Side-chain swaps in a minibinder against an Aeromonas DUF2787 protein

The target was a DUF2787 family protein from Aeromonas, or possibly one domain of it. Its binding site combined a helical surface of charged and nonpolar residues with neighbouring strands and loops.

Target sequence: MTIPFIQEGLPLPVGAPLMALLSQALHQQDINLAEHQHIVFNFLNLNYHPLKGGYHPVEIQIARQEAGWQIETIRDLCYAGYHKMCGLEPELAFDFANLRFEHIYLGELEREEASDLYRLWERNFCAYHAIGAYQLTLQLDASYVSTH

Starting minibinder, 72 residues: MLSQKEVLQEKLLEMGADPDEVEDVDDEDSVKEIIRRYLVFSGTIPPDADDEDEDVDRLVNRFYRKIKSMPR

Predicted structure:
């Protein structure tokens, strides 16, 4: 079935291909949208390597609102080479809830900059998904624990 | 404190350039090629993107301008 996404007022050009991708993912998992308030999609490729590259992990968060489901965040994660930190960091972060868009090497992006980046990112992400690059894990109504 | 040239060199290295590639950052086309290669490696654009793709060209130009204007 199709997720009733709220499209009015979105600050970036989120397209039908992404919305269809997310809807199909939930349908394949037999998720009952009526029972949930918050869904996190984690798209992973286990062969992603900090030196060899590969398909970056992608995290997409959606939340139920009165008029439908809102895309809250999209993050594309990478191993940051210069900073040499353990684990993954957001290379791209599109925070639709707070209207904040960031790239790890450029810092905060103006809306037009973020829109150009987003359009190409979405096109490529959907293409990678179509060739089977990702394994999907869902988190349903996950609690957020405050950090110290 | 880094000069603007040194800031650009440092960012290109973070994006995966070899040290030899960043010796001449005054060549706009050479810098844009490094940026394009990074965007392919990062998965933002496909590896077979047409050189004449206006959306890709615009994104590469935005990265170039943004990196050159970054304070440090």

All structures and binding outcomes here were computed, and none was measured. In the starting model, the binder's fourth helix lay against the target's helical surface, its first and third helices met the region around target Tyr105, and the loop after its third helix passed target Asn124. Each variant was made from the best design so far and compared with it.

1. Lysine 66 to arginine altered the binder's fourth helix, where the lysine touched target Leu106, formed a salt bridge with Glu113 and hydrogen-bonded to the Glu108 backbone. As far as binding went, the swap was predicted to be detrimental, and it was dropped. Arginine kept both polar links and added a bond to the Leu106 backbone, but no longer packed against Glu113. Its broad, flat tip may have fitted less well.

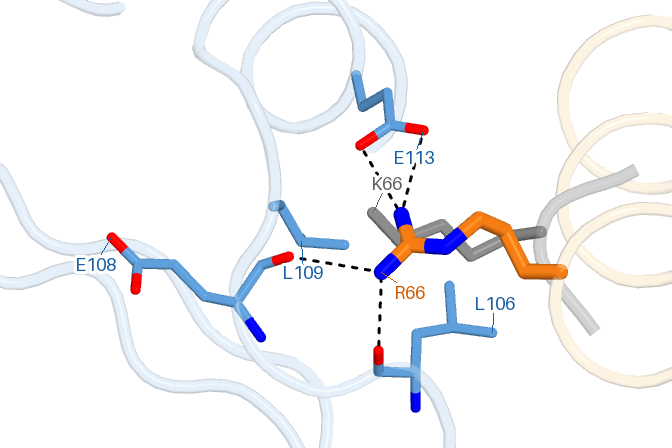
Lysine 66 to arginine, with the old side chain gray, the new one orange, and target Leu106, Glu108, Leu109 and Glu113 blue. Dashes in these pictures mark polar contacts in a single prediction; only those that persist from model to model count as bonds in the text.

2. Arginine 62 to proline replaced a fourth-helix residue that lay against target Glu112, Glu113 and Asp116, pairing its charge with Asp116. The computed binding outlook was negative, so arginine stayed. Proline made no lasting target contact, and binder Ile45, Val56 and Ile67 lost their packing, although polar links appeared elsewhere. Lacking a backbone amide hydrogen, proline probably disturbed the helix.

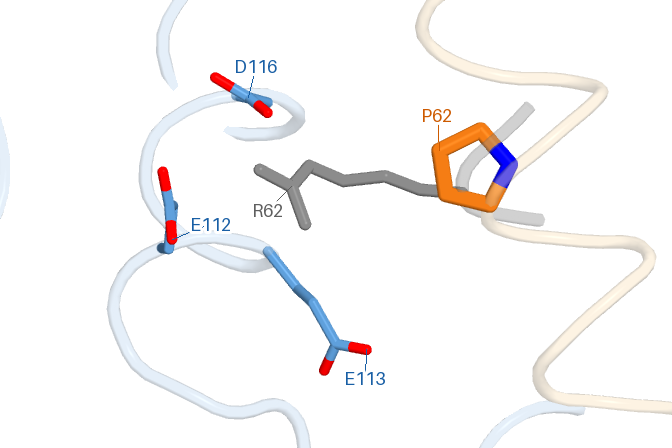
Arginine 62 to proline, beside target Glu112, Glu113 and Asp116.

3. Threonine 44 to asparagine changed a binder loop residue that only grazed target Leu92, Leu117, Leu120, Trp121 and Asn124. The variant was expected to lose affinity and was set aside. Asparagine hydrogen-bonded to target Glu91 and His103, touched Leu117 and made a backbone bond with Trp121, while binder Phe41, Arg62 and Lys66 lost packing contacts. The new bonds may not have repaid the cost of burying a polar amide.

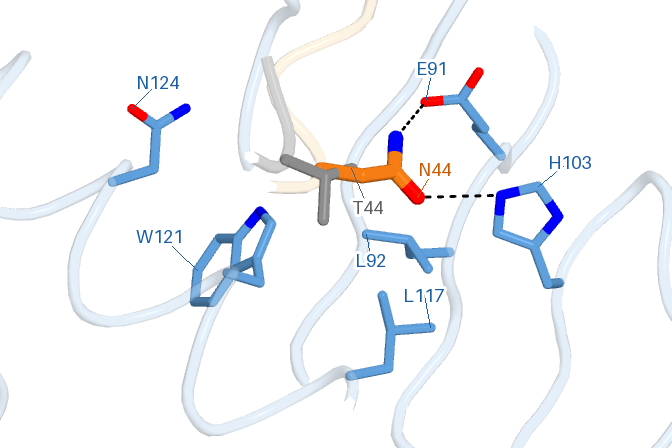
Threonine 44 to asparagine, among target Glu91, His103, Leu117 and Trp121.

4. Arginine 62 to lysine kept a positive charge where the binder met target Glu112, Glu113 and Asp116. In summary, the prediction was a setback, and arginine was retained. The variant could not be placed reliably on the target, so its contacts offered no explanation. Charge alone was apparently not enough at this position.

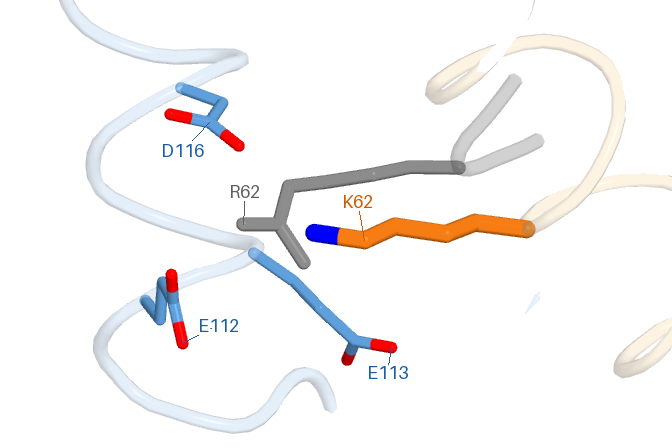
Arginine 62 to lysine, with target Glu112, Glu113 and Asp116.

5. Lysine 66 to histidine put a ring in place of the flexible chain that reached target Leu106, Glu108 and Glu113. This variant was modelled as a weaker binder than the best design so far and was discarded. Histidine touched Leu106 and bonded to the target's Tyr105 backbone, but the Glu108 and Glu113 links disappeared, and binder Ile67 and Met70 came away from Leu106. The ring may have unsettled the surrounding packing.

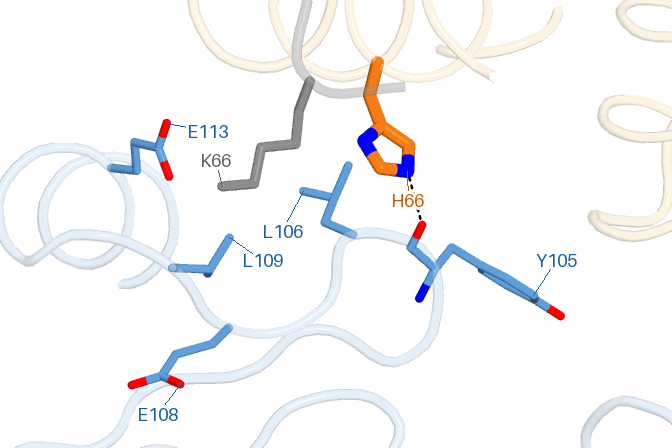
Lysine 66 to histidine, near target Tyr105, Leu106, Glu108 and Glu113.

6. Tyrosine 38 to phenylalanine removed a hydroxyl group in the binder's third helix. The tyrosine had nestled against target Glu91, His103 and Tyr105, hydrogen-bonding to Glu91 and His103. For binding, the swap was predicted to be highly detrimental, and it was rejected. No dependable bound arrangement emerged. Since the two side chains differ only by the hydroxyl, its hydrogen bonds probably helped anchor the binder.

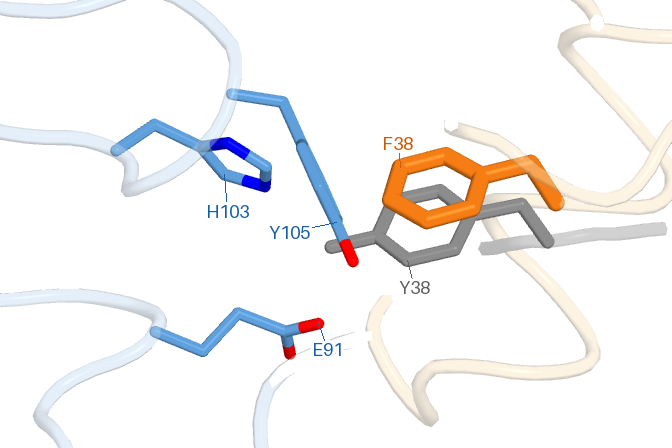
Tyrosine 38 to phenylalanine, with target Glu91, His103 and Tyr105.

7. Glutamate 14 to phenylalanine changed a first-helix residue that rested against target Tyr105 and hydrogen-bonded to it through the binder backbone. The predicted binding outlook was strongly negative, so glutamate stayed. The modelled complex was too uncertain to reveal a cause. Phenylalanine has the same backbone atoms, which suggested that the trouble lay in the added bulk or the lost charge.

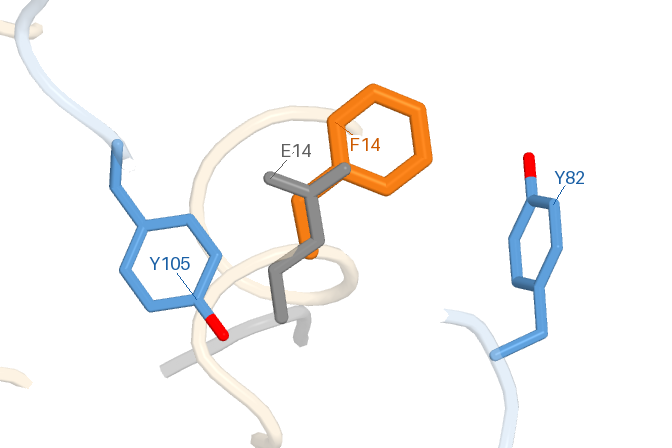
Glutamate 14 to phenylalanine, with target Tyr82 and Tyr105.

8. Valine 56 to phenylalanine enlarged a fourth-helix residue in contact with target Leu120. The variant was expected to keep about the same affinity and was not adopted. The ring still touched Leu120, and the binder loop gained backbone bonds to target Asn124 and Tyr128. However, binder Ile45 and Asp55 left Leu120, and binder Asp53 lost its salt bridge to target Arg123. Gains and losses plausibly cancelled.

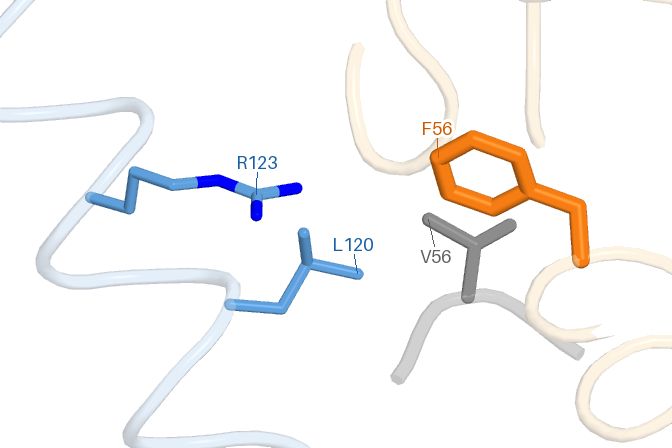
Valine 56 to phenylalanine, beside target Leu120 and Arg123.

9. Serine 42 to phenylalanine came at the end of the binder's third helix, where the serine's backbone hydrogen-bonded to target His56. The computed result amounted to a major setback, and the swap was dropped. With no trustworthy placement of the binder, the reason remained uncertain. A backbone lying so close to the target may have left little room for a large ring.

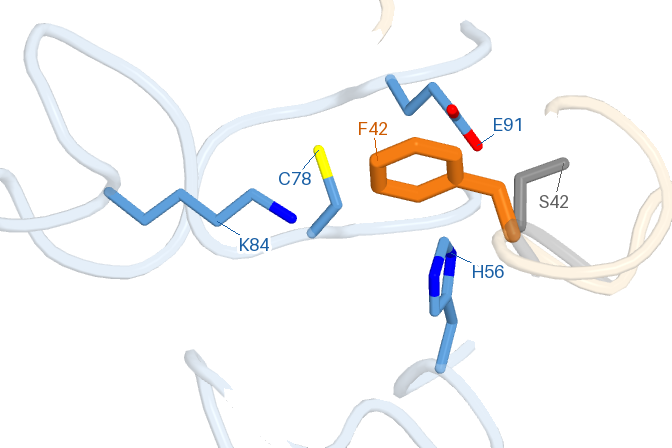
Serine 42 to phenylalanine, with target His56, Cys78, Lys84 and Glu91.

10. Proline 46 to alanine altered a binder loop residue that only brushed target Asn124. This variant was predicted to be a stronger binder and became the best design so far. Alanine touched Asn124 just as lightly, and binder Val56 eased away from target Leu120, so the contacts did not explain the gain. Removing proline's backbone constraint may have let the loop settle more comfortably.

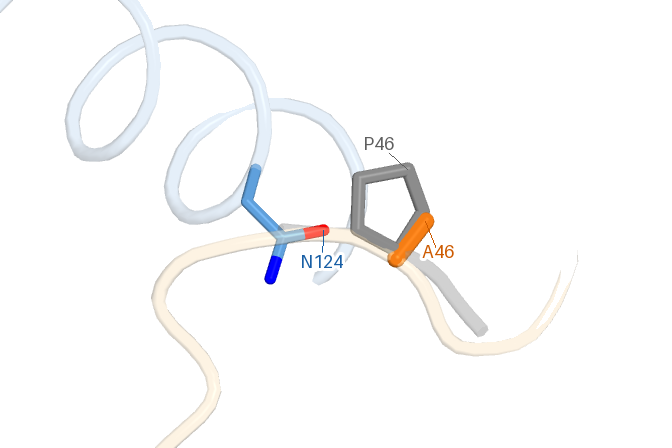
Proline 46 to alanine, next to target Asn124.

11. Lysine 66 to arginine was tried again, now in the binder carrying Ala46, where lysine still contacted target Leu106, Glu108 and Glu113. Its modelled effect on binding was detrimental, and lysine stayed. Arginine preserved those contacts and added a bond to the Leu106 backbone, while binder Leu59 lost touch with target Asp116. Again, an extra hydrogen bond seemed not to offset a less suitable shape.

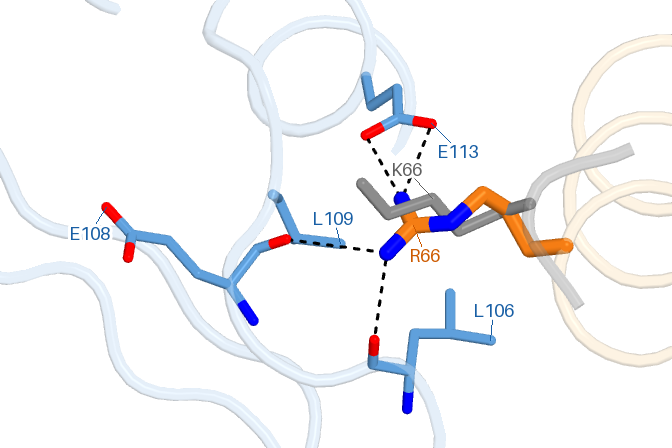
Lysine 66 to arginine, alongside target Leu106, Glu108, Leu109 and Glu113.

12. Lysine 66 to isoleucine removed the charged group that linked the binder to target Glu113 and the Glu108 backbone. The computed binding outlook was roughly neutral, and the swap was not kept. Isoleucine lay against target Leu106 and Glu113. Binder Lys11 gained a bond to the target's Tyr105 backbone, while binder Tyr38 lost packing against target Glu91. Aliphatic packing may therefore have mattered more than charge at position 66.

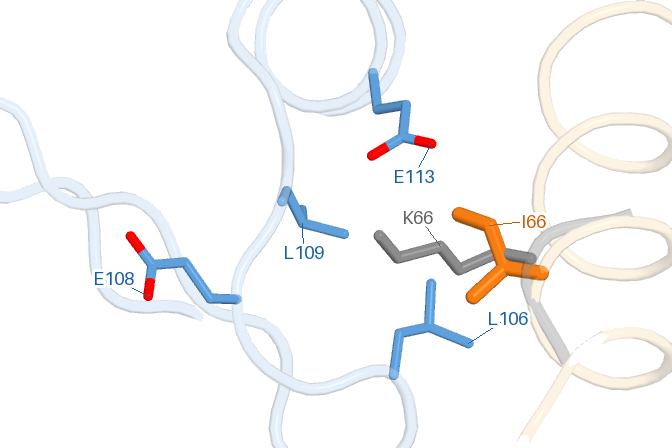
Lysine 66 to isoleucine, near target Leu106, Glu108, Leu109 and Glu113.

13. Valine 56 to isoleucine added a carbon to a fourth-helix side chain that by now only skimmed target Leu120. The variant was predicted to lose affinity, so valine remained. Isoleucine made fuller contact with Leu120, but binder Leu59 came off target Asp116. Size alone was an unlikely cause, since phenylalanine had been tolerated in the earlier design. Isoleucine's particular shape may have nudged the helix.

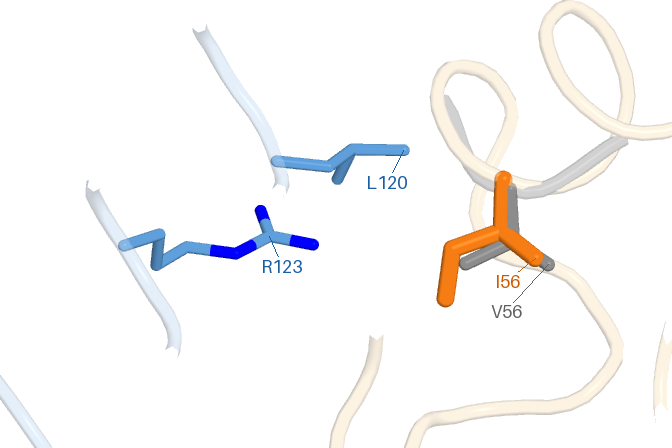
Valine 56 to isoleucine, beside target Leu120 and Arg123.

14. Alanine 46 to leucine enlarged the binder loop residue that lay just within reach of target Asn124. Overall, this was a predicted setback, and alanine was retained. Leucine settled against Asn124, and binder Val56 regained its packing with target Leu120, so the contacts gave no clear cause. Taken with the proline comparison, the result suggested that the loop preferred a small residue here.

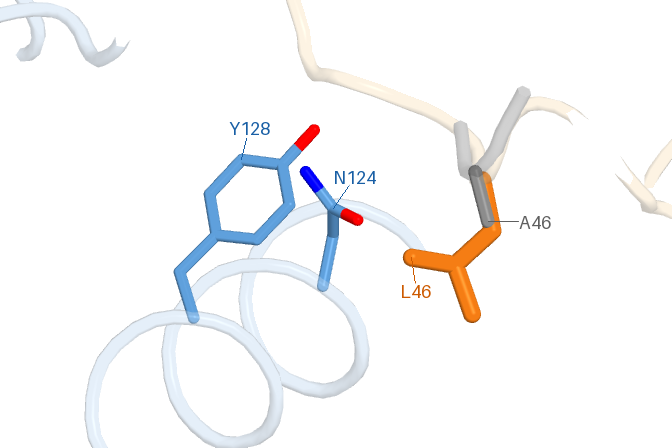
Alanine 46 to leucine, near target Asn124 and Tyr128.

15. Threonine 44 to valine exchanged a hydroxyl for a methyl group in the binder loop, where threonine lightly touched target Leu117, Leu120, Trp121 and Asn124. The variant was modelled as a far stronger binder than the best design so far, and Val44 was carried forward with Ala46. Valine packed against Leu117. This largely nonpolar patch probably suited a hydrocarbon side chain better than threonine or asparagine, whose polar groups are costly to remove from water.

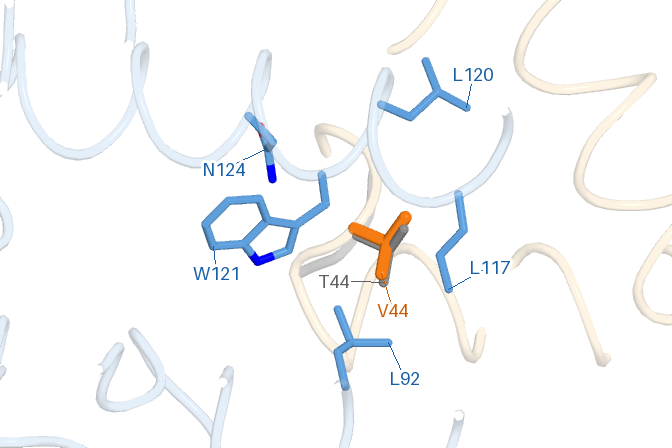
Threonine 44 to valine, among target Leu92, Leu117, Leu120, Trp121 and Asn124.

16. Methionine 70 to phenylalanine changed the binder's tail, where methionine leaned on target Leu106. As far as binding went, the swap was computed to be detrimental, and it was discarded. Phenylalanine touched the same residue, leaving the loss unexplained by contacts. A flexible chain may have followed this surface better than a rigid ring.

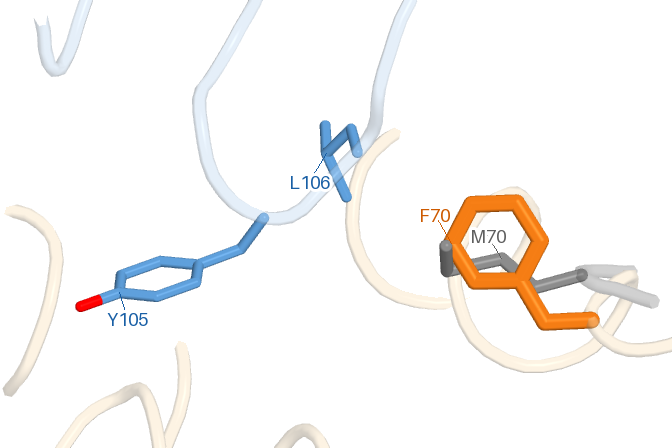
Methionine 70 to phenylalanine, beside target Tyr105 and Leu106.

17. Arginine 62 to methionine removed the charge from a binder residue that now formed salt bridges with target Glu112 and Asp116 and also touched Glu113. The predicted binding outlook was about neutral, and arginine stayed. Methionine rested against target Leu106 and Glu113. Its nonpolar packing may have made up for the salt bridges in a way that proline and lysine could not.

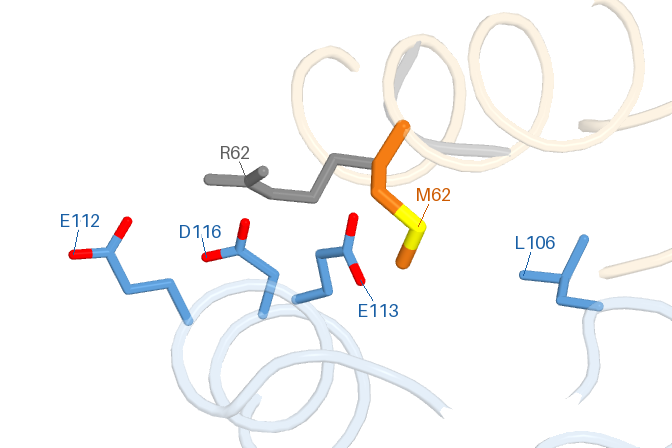
Arginine 62 to methionine, with target Leu106, Glu112, Glu113 and Asp116.

18. Isoleucine 45 to glycine deleted a binder loop side chain that sat against target Leu120. The variant was expected to lose a great deal of affinity and was rejected. Glycine formed a backbone hydrogen bond to target Asn124 but offered nothing to Leu120. Lost hydrophobic contact and a floppier loop probably both contributed.

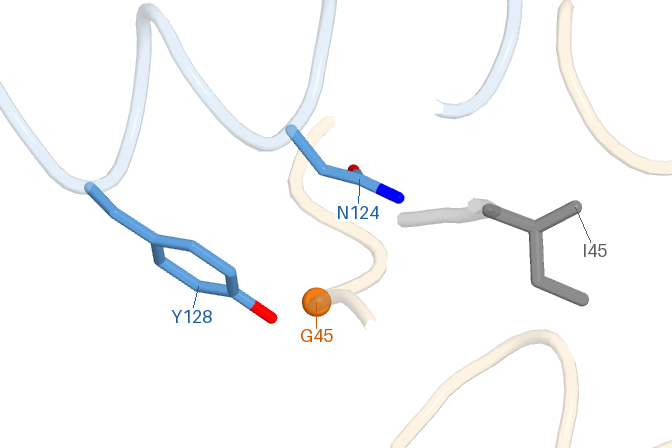
Isoleucine 45 to glycine, with the old binder overlaid on the new pose near target Asn124 and Tyr128.

19. Phenylalanine 63 to methionine replaced a fourth-helix ring that contacted target His103 and Leu106. In sum, the prediction was an essentially neutral change, and phenylalanine remained. Methionine kept only the Leu106 contact. Binder Val56 gained packing with target Leu120, while binder Glu14 lost its backbone bond to target Tyr105. Covering Leu106 seemed to matter more than having an aromatic ring.

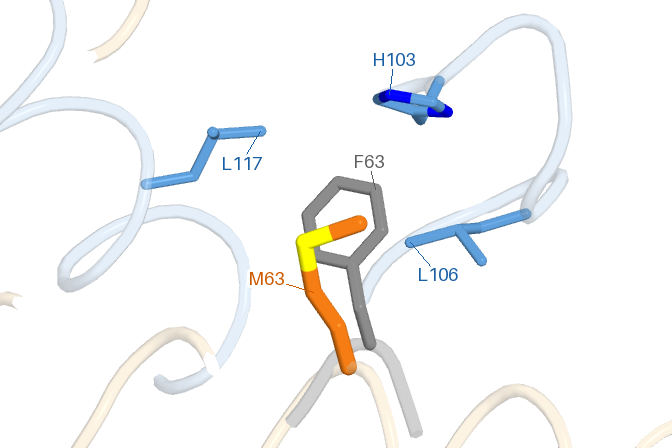
Phenylalanine 63 to methionine, near target His103, Leu106 and Leu117.

The best design overall was variant 15, which combined proline 46 to alanine with threonine 44 to valine. It was predicted to bind far better than the starting design, and its interface was modelled with confidence.

Final sequence: MLSQKEVLQEKLLEMGADPDEVEDVDDEDSVKEIIRRYLVFSGVIAPDADDEDEDVDRLVNRFYRKIKSMPR

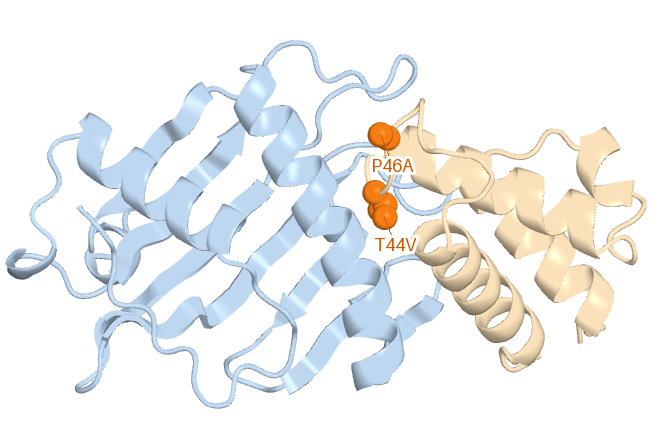
The final complex, with the target pale blue, the binder pale orange and the changed side chains, Val44 and Ala46, as orange spheres.

Against this target, the predictions favored a binder loop with nonpolar side chains facing the target's leucines: Val44 against Leu117 and Ile45 against Leu120, followed by a small alanine at position 46. They also favored keeping binder Tyr38, whose hydroxyl reached target Glu91 and His103, along with Ser42 beside target His56 and Glu14 beside target Tyr105.

Along the fourth helix and tail, the favored design placed binder Leu59 against target Leu117 and Leu120, and gathered Phe63, Lys66, Ile67 and Met70 around target Leu106. Binder Asp53 and Asp55 paired with the target's arginines, while Arg58, Arg62 and Lys66 paired with its acidic residues. Not every salt bridge appeared essential, since methionine at 62 and isoleucine at 66 were each tolerated. So were methionine at 63 and phenylalanine at 56.

The predictions weighed most heavily against removing the binder's Tyr38 hydroxyl or Ile45 side chain, and against phenylalanine at 14 or 42. They also disfavored asparagine at 44, leucine at 46, isoleucine at 56, proline or lysine at 62, arginine or histidine at 66, and phenylalanine at 70. Extra bulk or hydrogen bonds were no guarantee of progress, and the largest predicted gain came from keeping a side chain's shape while matching its chemistry to a nonpolar patch.